The starting design was a nanobody whose CDR2 and CDR3, with a little help from CDR1, rested against a bacterial antibiotic biosynthesis monooxygenase. The structures and binding effects we will discuss all came from computer modelling, with nothing measured at the bench.

Here is the target: MLDDSTIVVIRYTALPDRVEEATAALAELIAIVVREEEDCIGITMHAALDDPAQILLWEEWTSREAYQGPHMQTPHLRAFIDRAAERFAGPPEITFWARTAEAMPE

And here is the nanobody, numbered sequentially along its chain: QVQLQESGGGLVQAGGSLRLSCATSTHISNINVMAWFRQAPGKEREFVAVLLNGYDLTDYANSVKNRFTISRDNAKNTVYLQMNSLKPEDTAVYYCAATKRWYLASEAEKYDNWGQGTQVTVSS

The two are predicted to dock like this:
């Protein structure tokens, strides 16, 4: 039986000469989010194999409303956004998904 | 250069609603912040609403909170201002503004591109 969680897929583009800094800032942010926000179930961060400036976050949240409401009001996210232009080419692309199937070995 | 064109203004009775549209050039992906400002006769241009793309974070002038909503439709390269519970003091020319800067800004000086404006008149 599939749960009712929401998957949030986020794509950032780091500035070409700031990839390491952008990656570190995102890593720091997601650690705080997972630690402090009960509605965040988990986050996986990825770099595109052919372009490390392309960063993908796969996030699982209890609901879309938890992400779009309380999460957006947190001081750690607001602080990250306030300085994001120093490290990223623009705001991220954010999309919302439901898990409809899962297949695992064994 | 981003080009902005407002539409949807008009005459409406107090308590009514209007939706303003701001059509942008086909380059909306190069716009980080969109805002609405307004200017009544004899007054300075004042902030109404702002939207940061991506996160869809918004902010509003106190005088319009809970009555006005800024939103976007990326497929149409359009930003909207839904205005509900209109009052005579909302009468003004409404301007759409845009910038590539990446933060919420309520100061008109922070915006690089402006539309021509659309008149909204609220009668008592």
């Amino acid at each position: 039986m599939l749960d009712d969680s929401t998957i949030v897929v986020i794509r950032y583009t780091a500035l070409p000469d700031r990839v390491e800094e952008a990656t570190a800032a995102l890593a720091e942010l997601i650690a705080i989010v997972v630690r402090e926000e009960e509605d965040c179930i988990g986050i996986t961060m990825h770099a595109a194999l052919d372009d490390p400036a392309q960063i993908l976050l796969w996030e699982e949240w209890t609901s879309r409303e938890a992400y779009q409401g309380p999460h957006m009001q947190t001081p750690h996210l607001r602080a990250f956004i306030d300085r994001a232009a120093e490290r990223f080419a623009g705001p991220p692309e954010i999309t919302f998904w439901a898990r409809t199937a899962e297949a695992m070995p064994e | 250069q981003v080009q902005l064109q407002e539409s949807g203004g008009g005459l409406v009775q107090a308590g009514g609603s209007l939706r303003l549209s701001c059509a942008t050039s086909t380059h909306i992906s190069n716009i980080n912040v969109m805002a609405w400002f307004r200017q009544a006769p004899g007054k300075e241009r004042e902030f109404v609403a702002v939207l940061l793309n991506g996160y869809d974070l918004t902010d509003y002038a106190n005088s319009v909170k809970n009555r006005f909503t800024i939103s976007r439709d990326n497929a149409k390269n359009t930003v909207y201002l839904q205005m509900n519970s209109l009052k005579p003091e909302d009468t003004a020319v409404y301007y759409c503004a845009a910038t590539k800067r990446w933060y919420l800004a309520s100061e008109a000086e922070k915006y690089d591109n402006w539309g021509q404006g659309t008149q909204v008149t609220v009668s008592s």

In CDR2, the binder's Y55 hydrogen-bonded to target Y12 and lay among M72, I81, P92 and I94, while binder L57 leaned on the helical residues M72 and R78. In CDR3, W102 covered target A84, A85, F88, G90 and P91, and in CDR1, N32 touched P91. Every mutation was in the binder, and each trial began from the best design so far, which we will call the template.

Trial 1 combined L52W, G54L, Y55L and L57S. Besides the CDR2 contacts just described, L52 had grazed target I81 and P91, and G54 had brushed P91, P92 and I94. The set was predicted to be strongly deleterious. No reliable pose emerged, so we can only infer that the lost aromatic ring, or new bulk beside it, spoiled the fit.

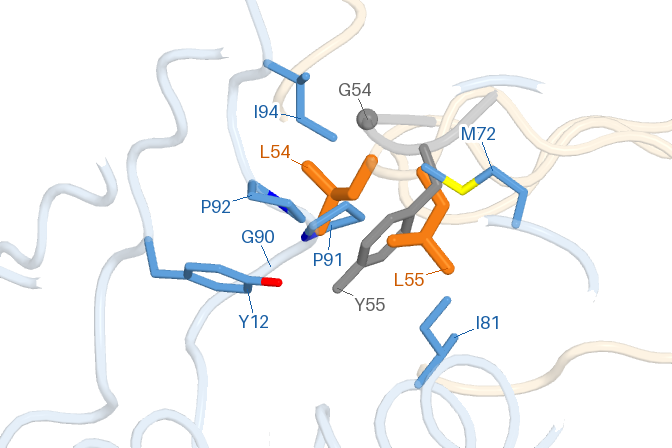
Y55L and G54L overlaid on the template pose near target Y12, I81 and P91, with old side chains gray, new ones orange and target residues blue. Each close-up shows one of several predicted models, with close polar atoms joined by dashes; the discussion ignores those that don't recur across predictions.

Trial 2 paired Y55I with L57R, replacing the partner of target Y12 and the leucine against M72 and R78. Again the predicted effect was strongly deleterious, with no dependable pose. Isoleucine has no side-chain hydrogen bond to offer, and an arginine might have been repelled by R78.

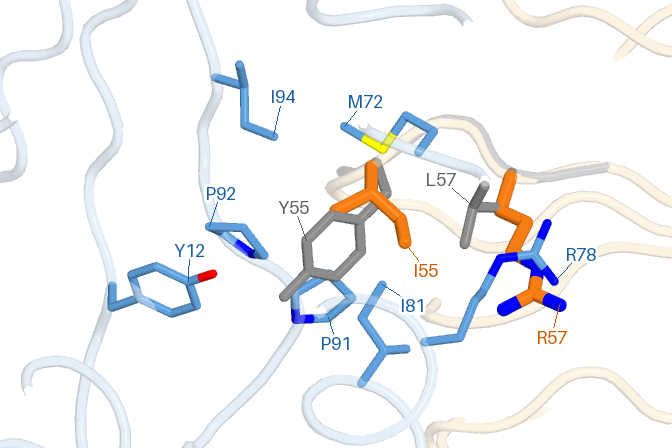
Y55I and L57R overlaid on the template pose near target Y12, M72 and R78.

In trial 3, Y55W changed that same partner of Y12, and R101L changed a CDR3 residue with no stable contact. This pair was predicted to be beneficial and became the template. W55 kept the hydrogen bond and added packing on target Y12 and P91, while losing I94. A broader ring that can still donate a hydrogen bond plausibly suited this greasy patch, although R101L may have contributed indirectly.

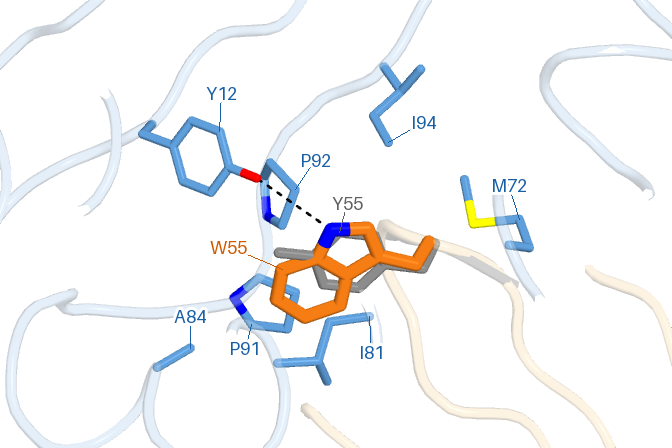
Y55W among target Y12, M72, I81, P91 and P92.

Trial 4 made L52A, at the edge of target I81, and L57I, against M72 and R78. The prediction was strongly deleterious. I57 added I81 and binder W102 reached D82, but W102 lost F88, and both N32 and W55 let go of P91, which binder N53 picked up. That reshuffling suggested the aromatic side chains had been unseated.

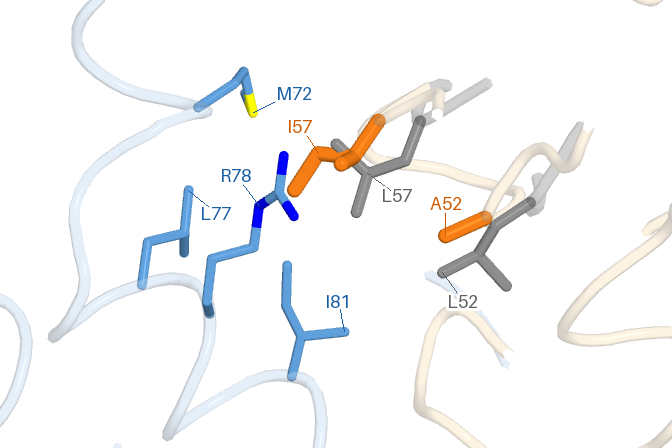
L57I and L52A beside target M72, L77, R78 and I81.

Trial 5 tested L57F alone, again at the contact with target M72 and R78. It was predicted to be highly deleterious. Yet the phenylalanine kept both partners and added I81, so the contacts did not explain the result.

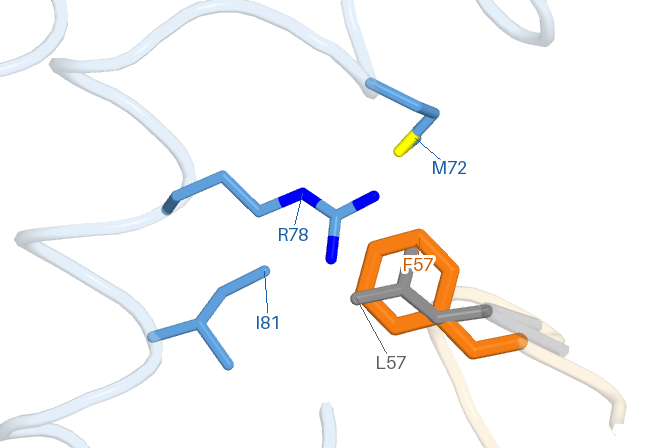
L57F against target M72, R78 and I81.

For trial 6, N32H altered the CDR1 contact with target P91, and L57G removed the side chain resting on M72 and R78. The modelled effect was severely deleterious, and the complex had no trustworthy pose. Glycine may have left the helical surface uncovered, though the histidine's share was unknown.

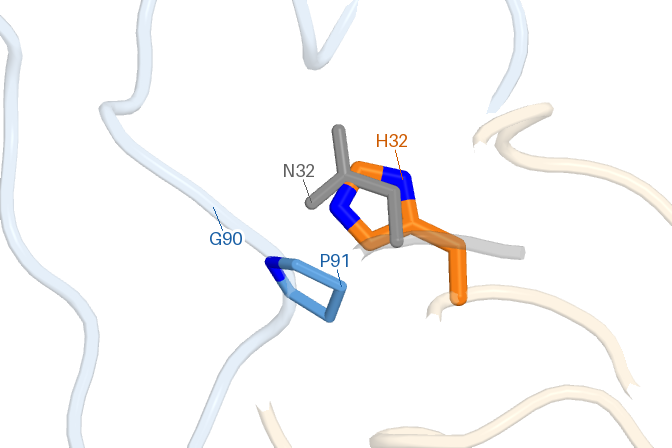
N32H near target G90 and P91.

Trial 7 brought together L52W, N53S, W55D and W102Y. L52 and N53 had only skimmed target I81 and P91, respectively, whereas W55 engaged Y12 and W102 spanned A84 to P91. Together they were predicted to be strongly deleterious. There was no convincing pose, but burying an aspartate among nonpolar residues would probably be costly.

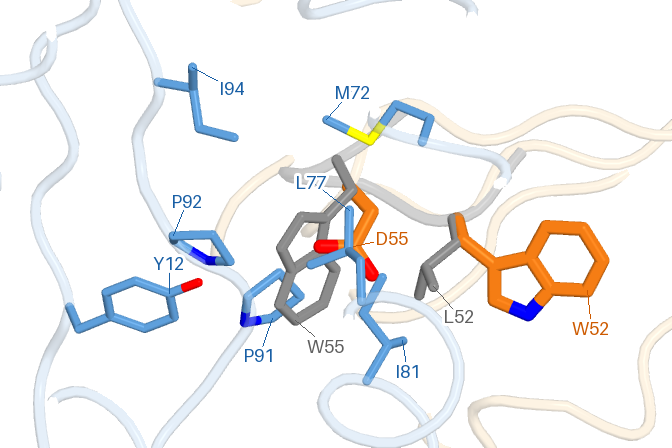
W55D and L52W overlaid on the template pose near target Y12, M72 and I81.

Trial 8 was A105V, at a CDR3 position with no lasting target contact. It was predicted to be neutral, and the template stayed. Valine made no stable contact either, so its extra bulk presumably had nothing to engage.

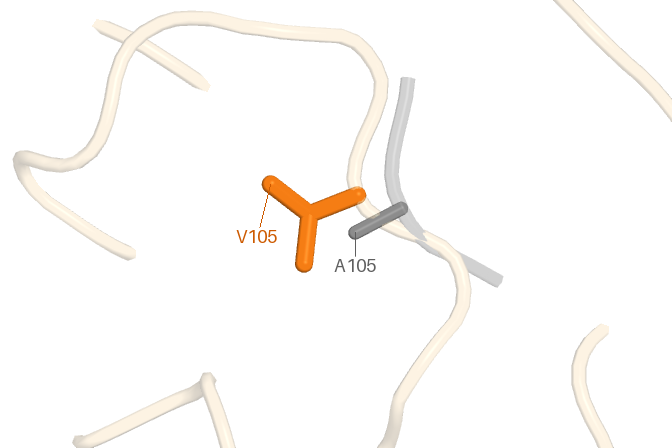
A105V, with no target residue close enough to show.

Trial 9 joined L52I, on the fringe of target I81, to L57T, against M72 and R78. Here the prediction was deleterious. I52 still only grazed I81, T57 traded R78 for I81, and binder W55 gained A84. The short, polar threonine may have covered the helical surface less well.

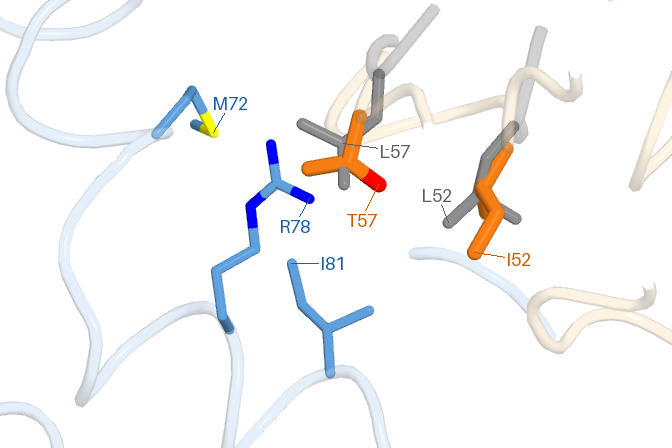
L57T and L52I near target M72, R78 and I81.

Trial 10 combined W55L and L57F, at the CDR2 contacts with target Y12, M72 and R78, with A108P and K110D, at CDR3 positions lacking stable contacts. The combination was predicted to be strongly deleterious and gave no reliable pose. Losing the ring and hydrogen bond at 55 was one plausible cause.

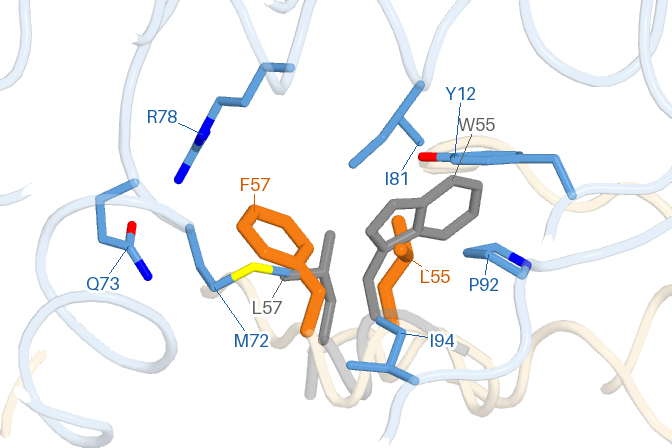
W55L and L57F near target Y12, M72, R78 and I81.

In trial 11, N32L replaced a residue touching target P91, and W55V replaced the tryptophan bonded to Y12. A large deleterious effect was predicted, with the pose again uncertain. Valine is hydrophobic, but was probably too short to bridge Y12, I81 and the prolines.

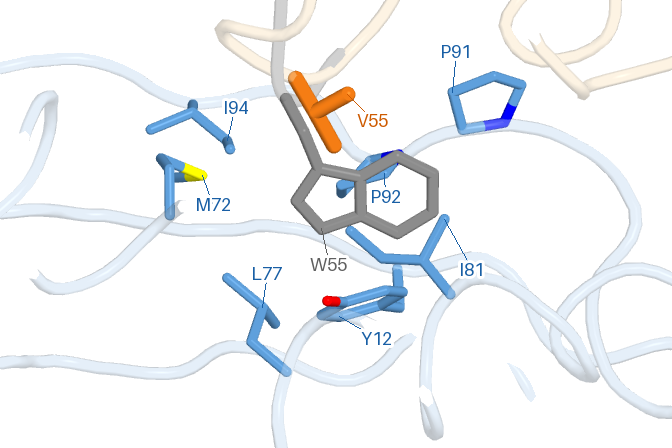
W55V overlaid on the template pose near target Y12, I81, P91 and P92.

Trial 12 introduced L52I, G54H, W55R and W102L. L52 had lightly touched target I81 and G54 the P91 region, while the tryptophans lay against Y12 and the A84 to P91 stretch. This set was predicted to be highly deleterious. No credible pose remained, perhaps because both broad rings had gone and a charge had entered a nonpolar site.

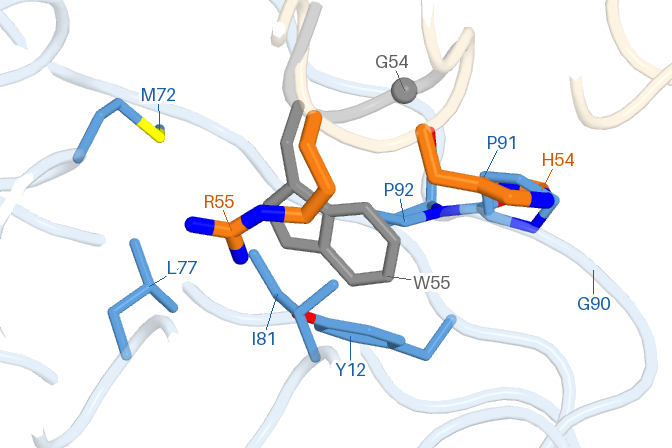
W55R and G54H overlaid on the template pose near target Y12, I81, P91 and P92.

Trial 13 returned to L57F, at the contact with target M72 and R78, now with A108P, which had no steady partner. The pair was predicted to be deleterious, though less so than L57F alone. F57 touched R78 and I81 but lost M72. Proline made no contact, so any softening was presumably indirect.

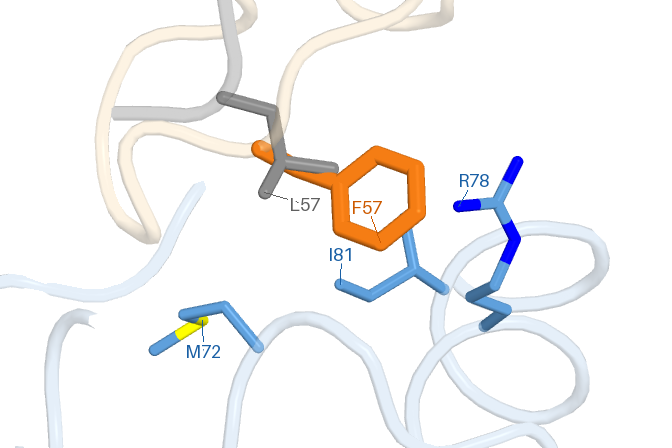
L57F beside target M72, R78 and I81.

Trial 14 made only V33A, in a CDR1 residue without a stable target contact. The predicted effect was deleterious. Alanine made no contact either, and binder W55 gained target A84, which did not account for the setback. The valine may have helped support the loops.

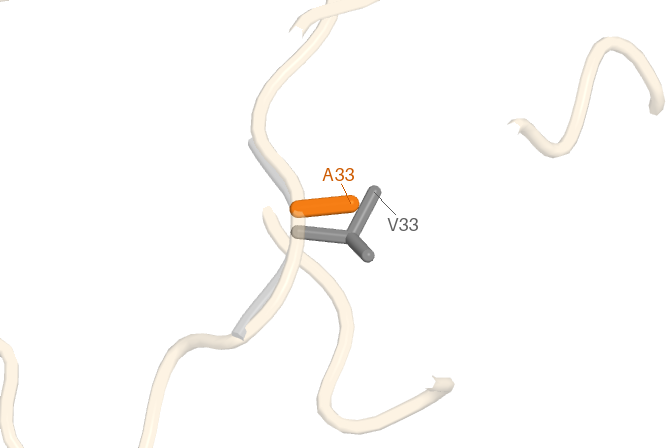
V33A, with no target residue within drawing range.

Trial 15 paired L52Y with G54W, where the old residues had just brushed target I81 and the P91, P92 and I94 patch. These were predicted to be strongly deleterious. No settled pose was found, and the large rings may have crowded the loop around binder W55.

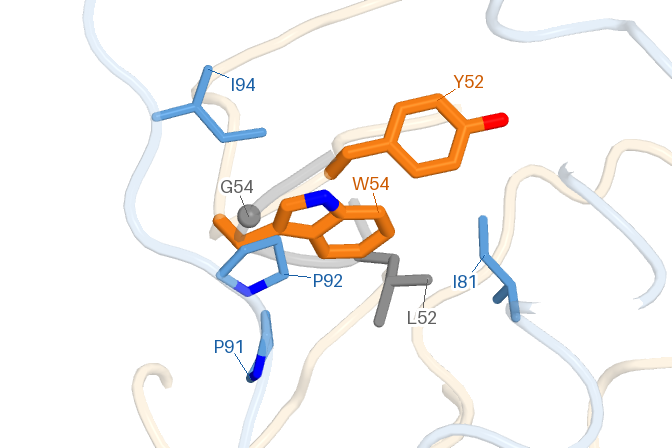
G54W and L52Y near target I81, P91, P92 and I94.

Trial 16 combined N32V, L52V, G54Y and W102F. N32 and G54 had sat by target P91, L52 by I81, and W102 across A84 to P91. Once more the prediction was severely deleterious, without a usable pose. Bulk at 54 or a smaller ring at 102 could have been responsible, but neither was isolated.

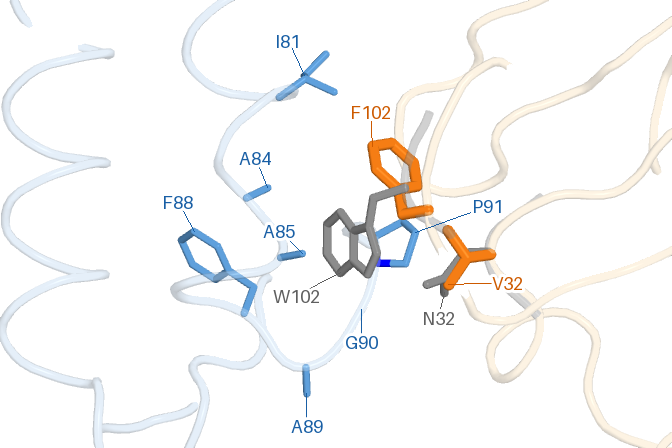
W102F and N32V overlaid on the template pose near target A84, A85, F88 and P91.

Trial 17 made V33A, M34L, N53T and L57F. V33 and M34 had no stable contacts, N53 had skimmed target P91, and L57 rested on M72 and R78. The combination was predicted to be beneficial and became the new template. F57 spread over target M72, L77, R78 and I81, binder D59 formed a salt bridge with R78, and binder Y103 reached A85. W55 gained A84 but lost M72 and P91, and N32 and T53 were no longer on P91.

Remember that V33A and L57F had each been predicted to be deleterious alone. Together with M34L and N53T, they may have reseated the loops so that the phenylalanine fitted, but no single mutation could take the credit.

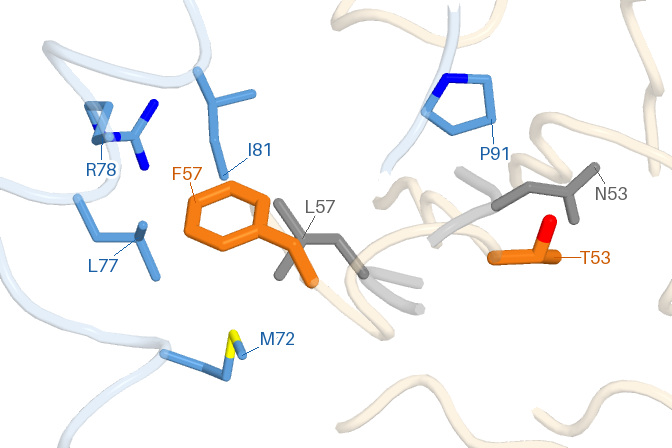
L57F and N53T with target M72, L77, R78, I81 and P91.

Trial 18 was D56G, at a CDR2 residue lightly touching target Q68 and M72. It was predicted to be beneficial and was kept. Glycine only brushed M72, so the contacts offered little explanation. It may have eased the turn between binder W55 and F57, or removed a poorly paired charge.

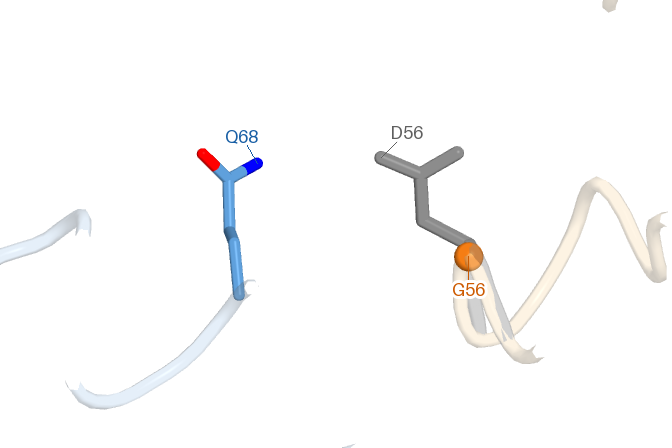
D56G near target Q68.

That made this the best design overall, carrying V33A, M34L, N53T, Y55W, D56G, L57F and R101L. It was predicted to be far better than the start, though confidence in its interface was only moderate.

Here is its sequence: QVQLQESGGGLVQAGGSLRLSCATSTHISNINALAWFRQAPGKEREFVAVLLTGWGFTDYANSVKNRFTISRDNAKNTVYLQMNSLKPEDTAVYYCAATKLWYLASEAEKYDNWGQGTQVTVSS

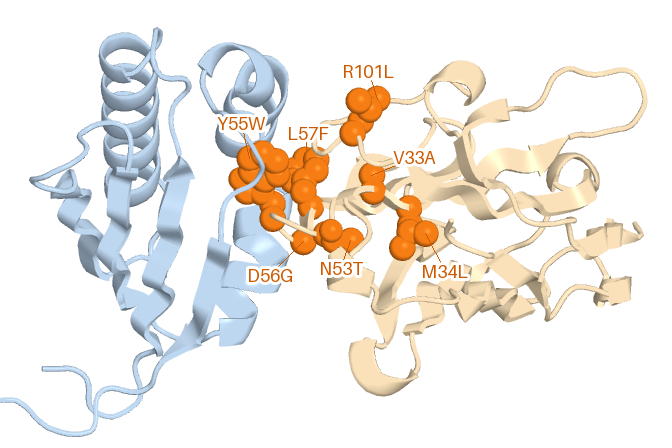
The final complex, with the target pale blue, the binder pale orange and the mutated side chains as orange spheres.

So what did this target want? The predictions favored broad aromatic side chains on a largely nonpolar surface. Binder W55 hydrogen-bonded to target Y12 and packed on I81, A84 and P92, while W102 covered A84, A85 and F88 through P91. Position 57 needed a hydrophobic side chain against M72 and R78, with phenylalanine favored only alongside other changes. Around these, binder D59 paired its negative charge with R78, T58 hydrogen-bonded to Q73, and Y103 and L104 covered A85 and I81. Glycine was preferred to aspartate at 56.

The predictions went against every design with an aliphatic or charged residue at 55, bulk at 54, or a replacement for L52 or W102, although those mutations always came with others. They favored keeping both tryptophans, leaving room around them, and judging the neighboring positions in combination.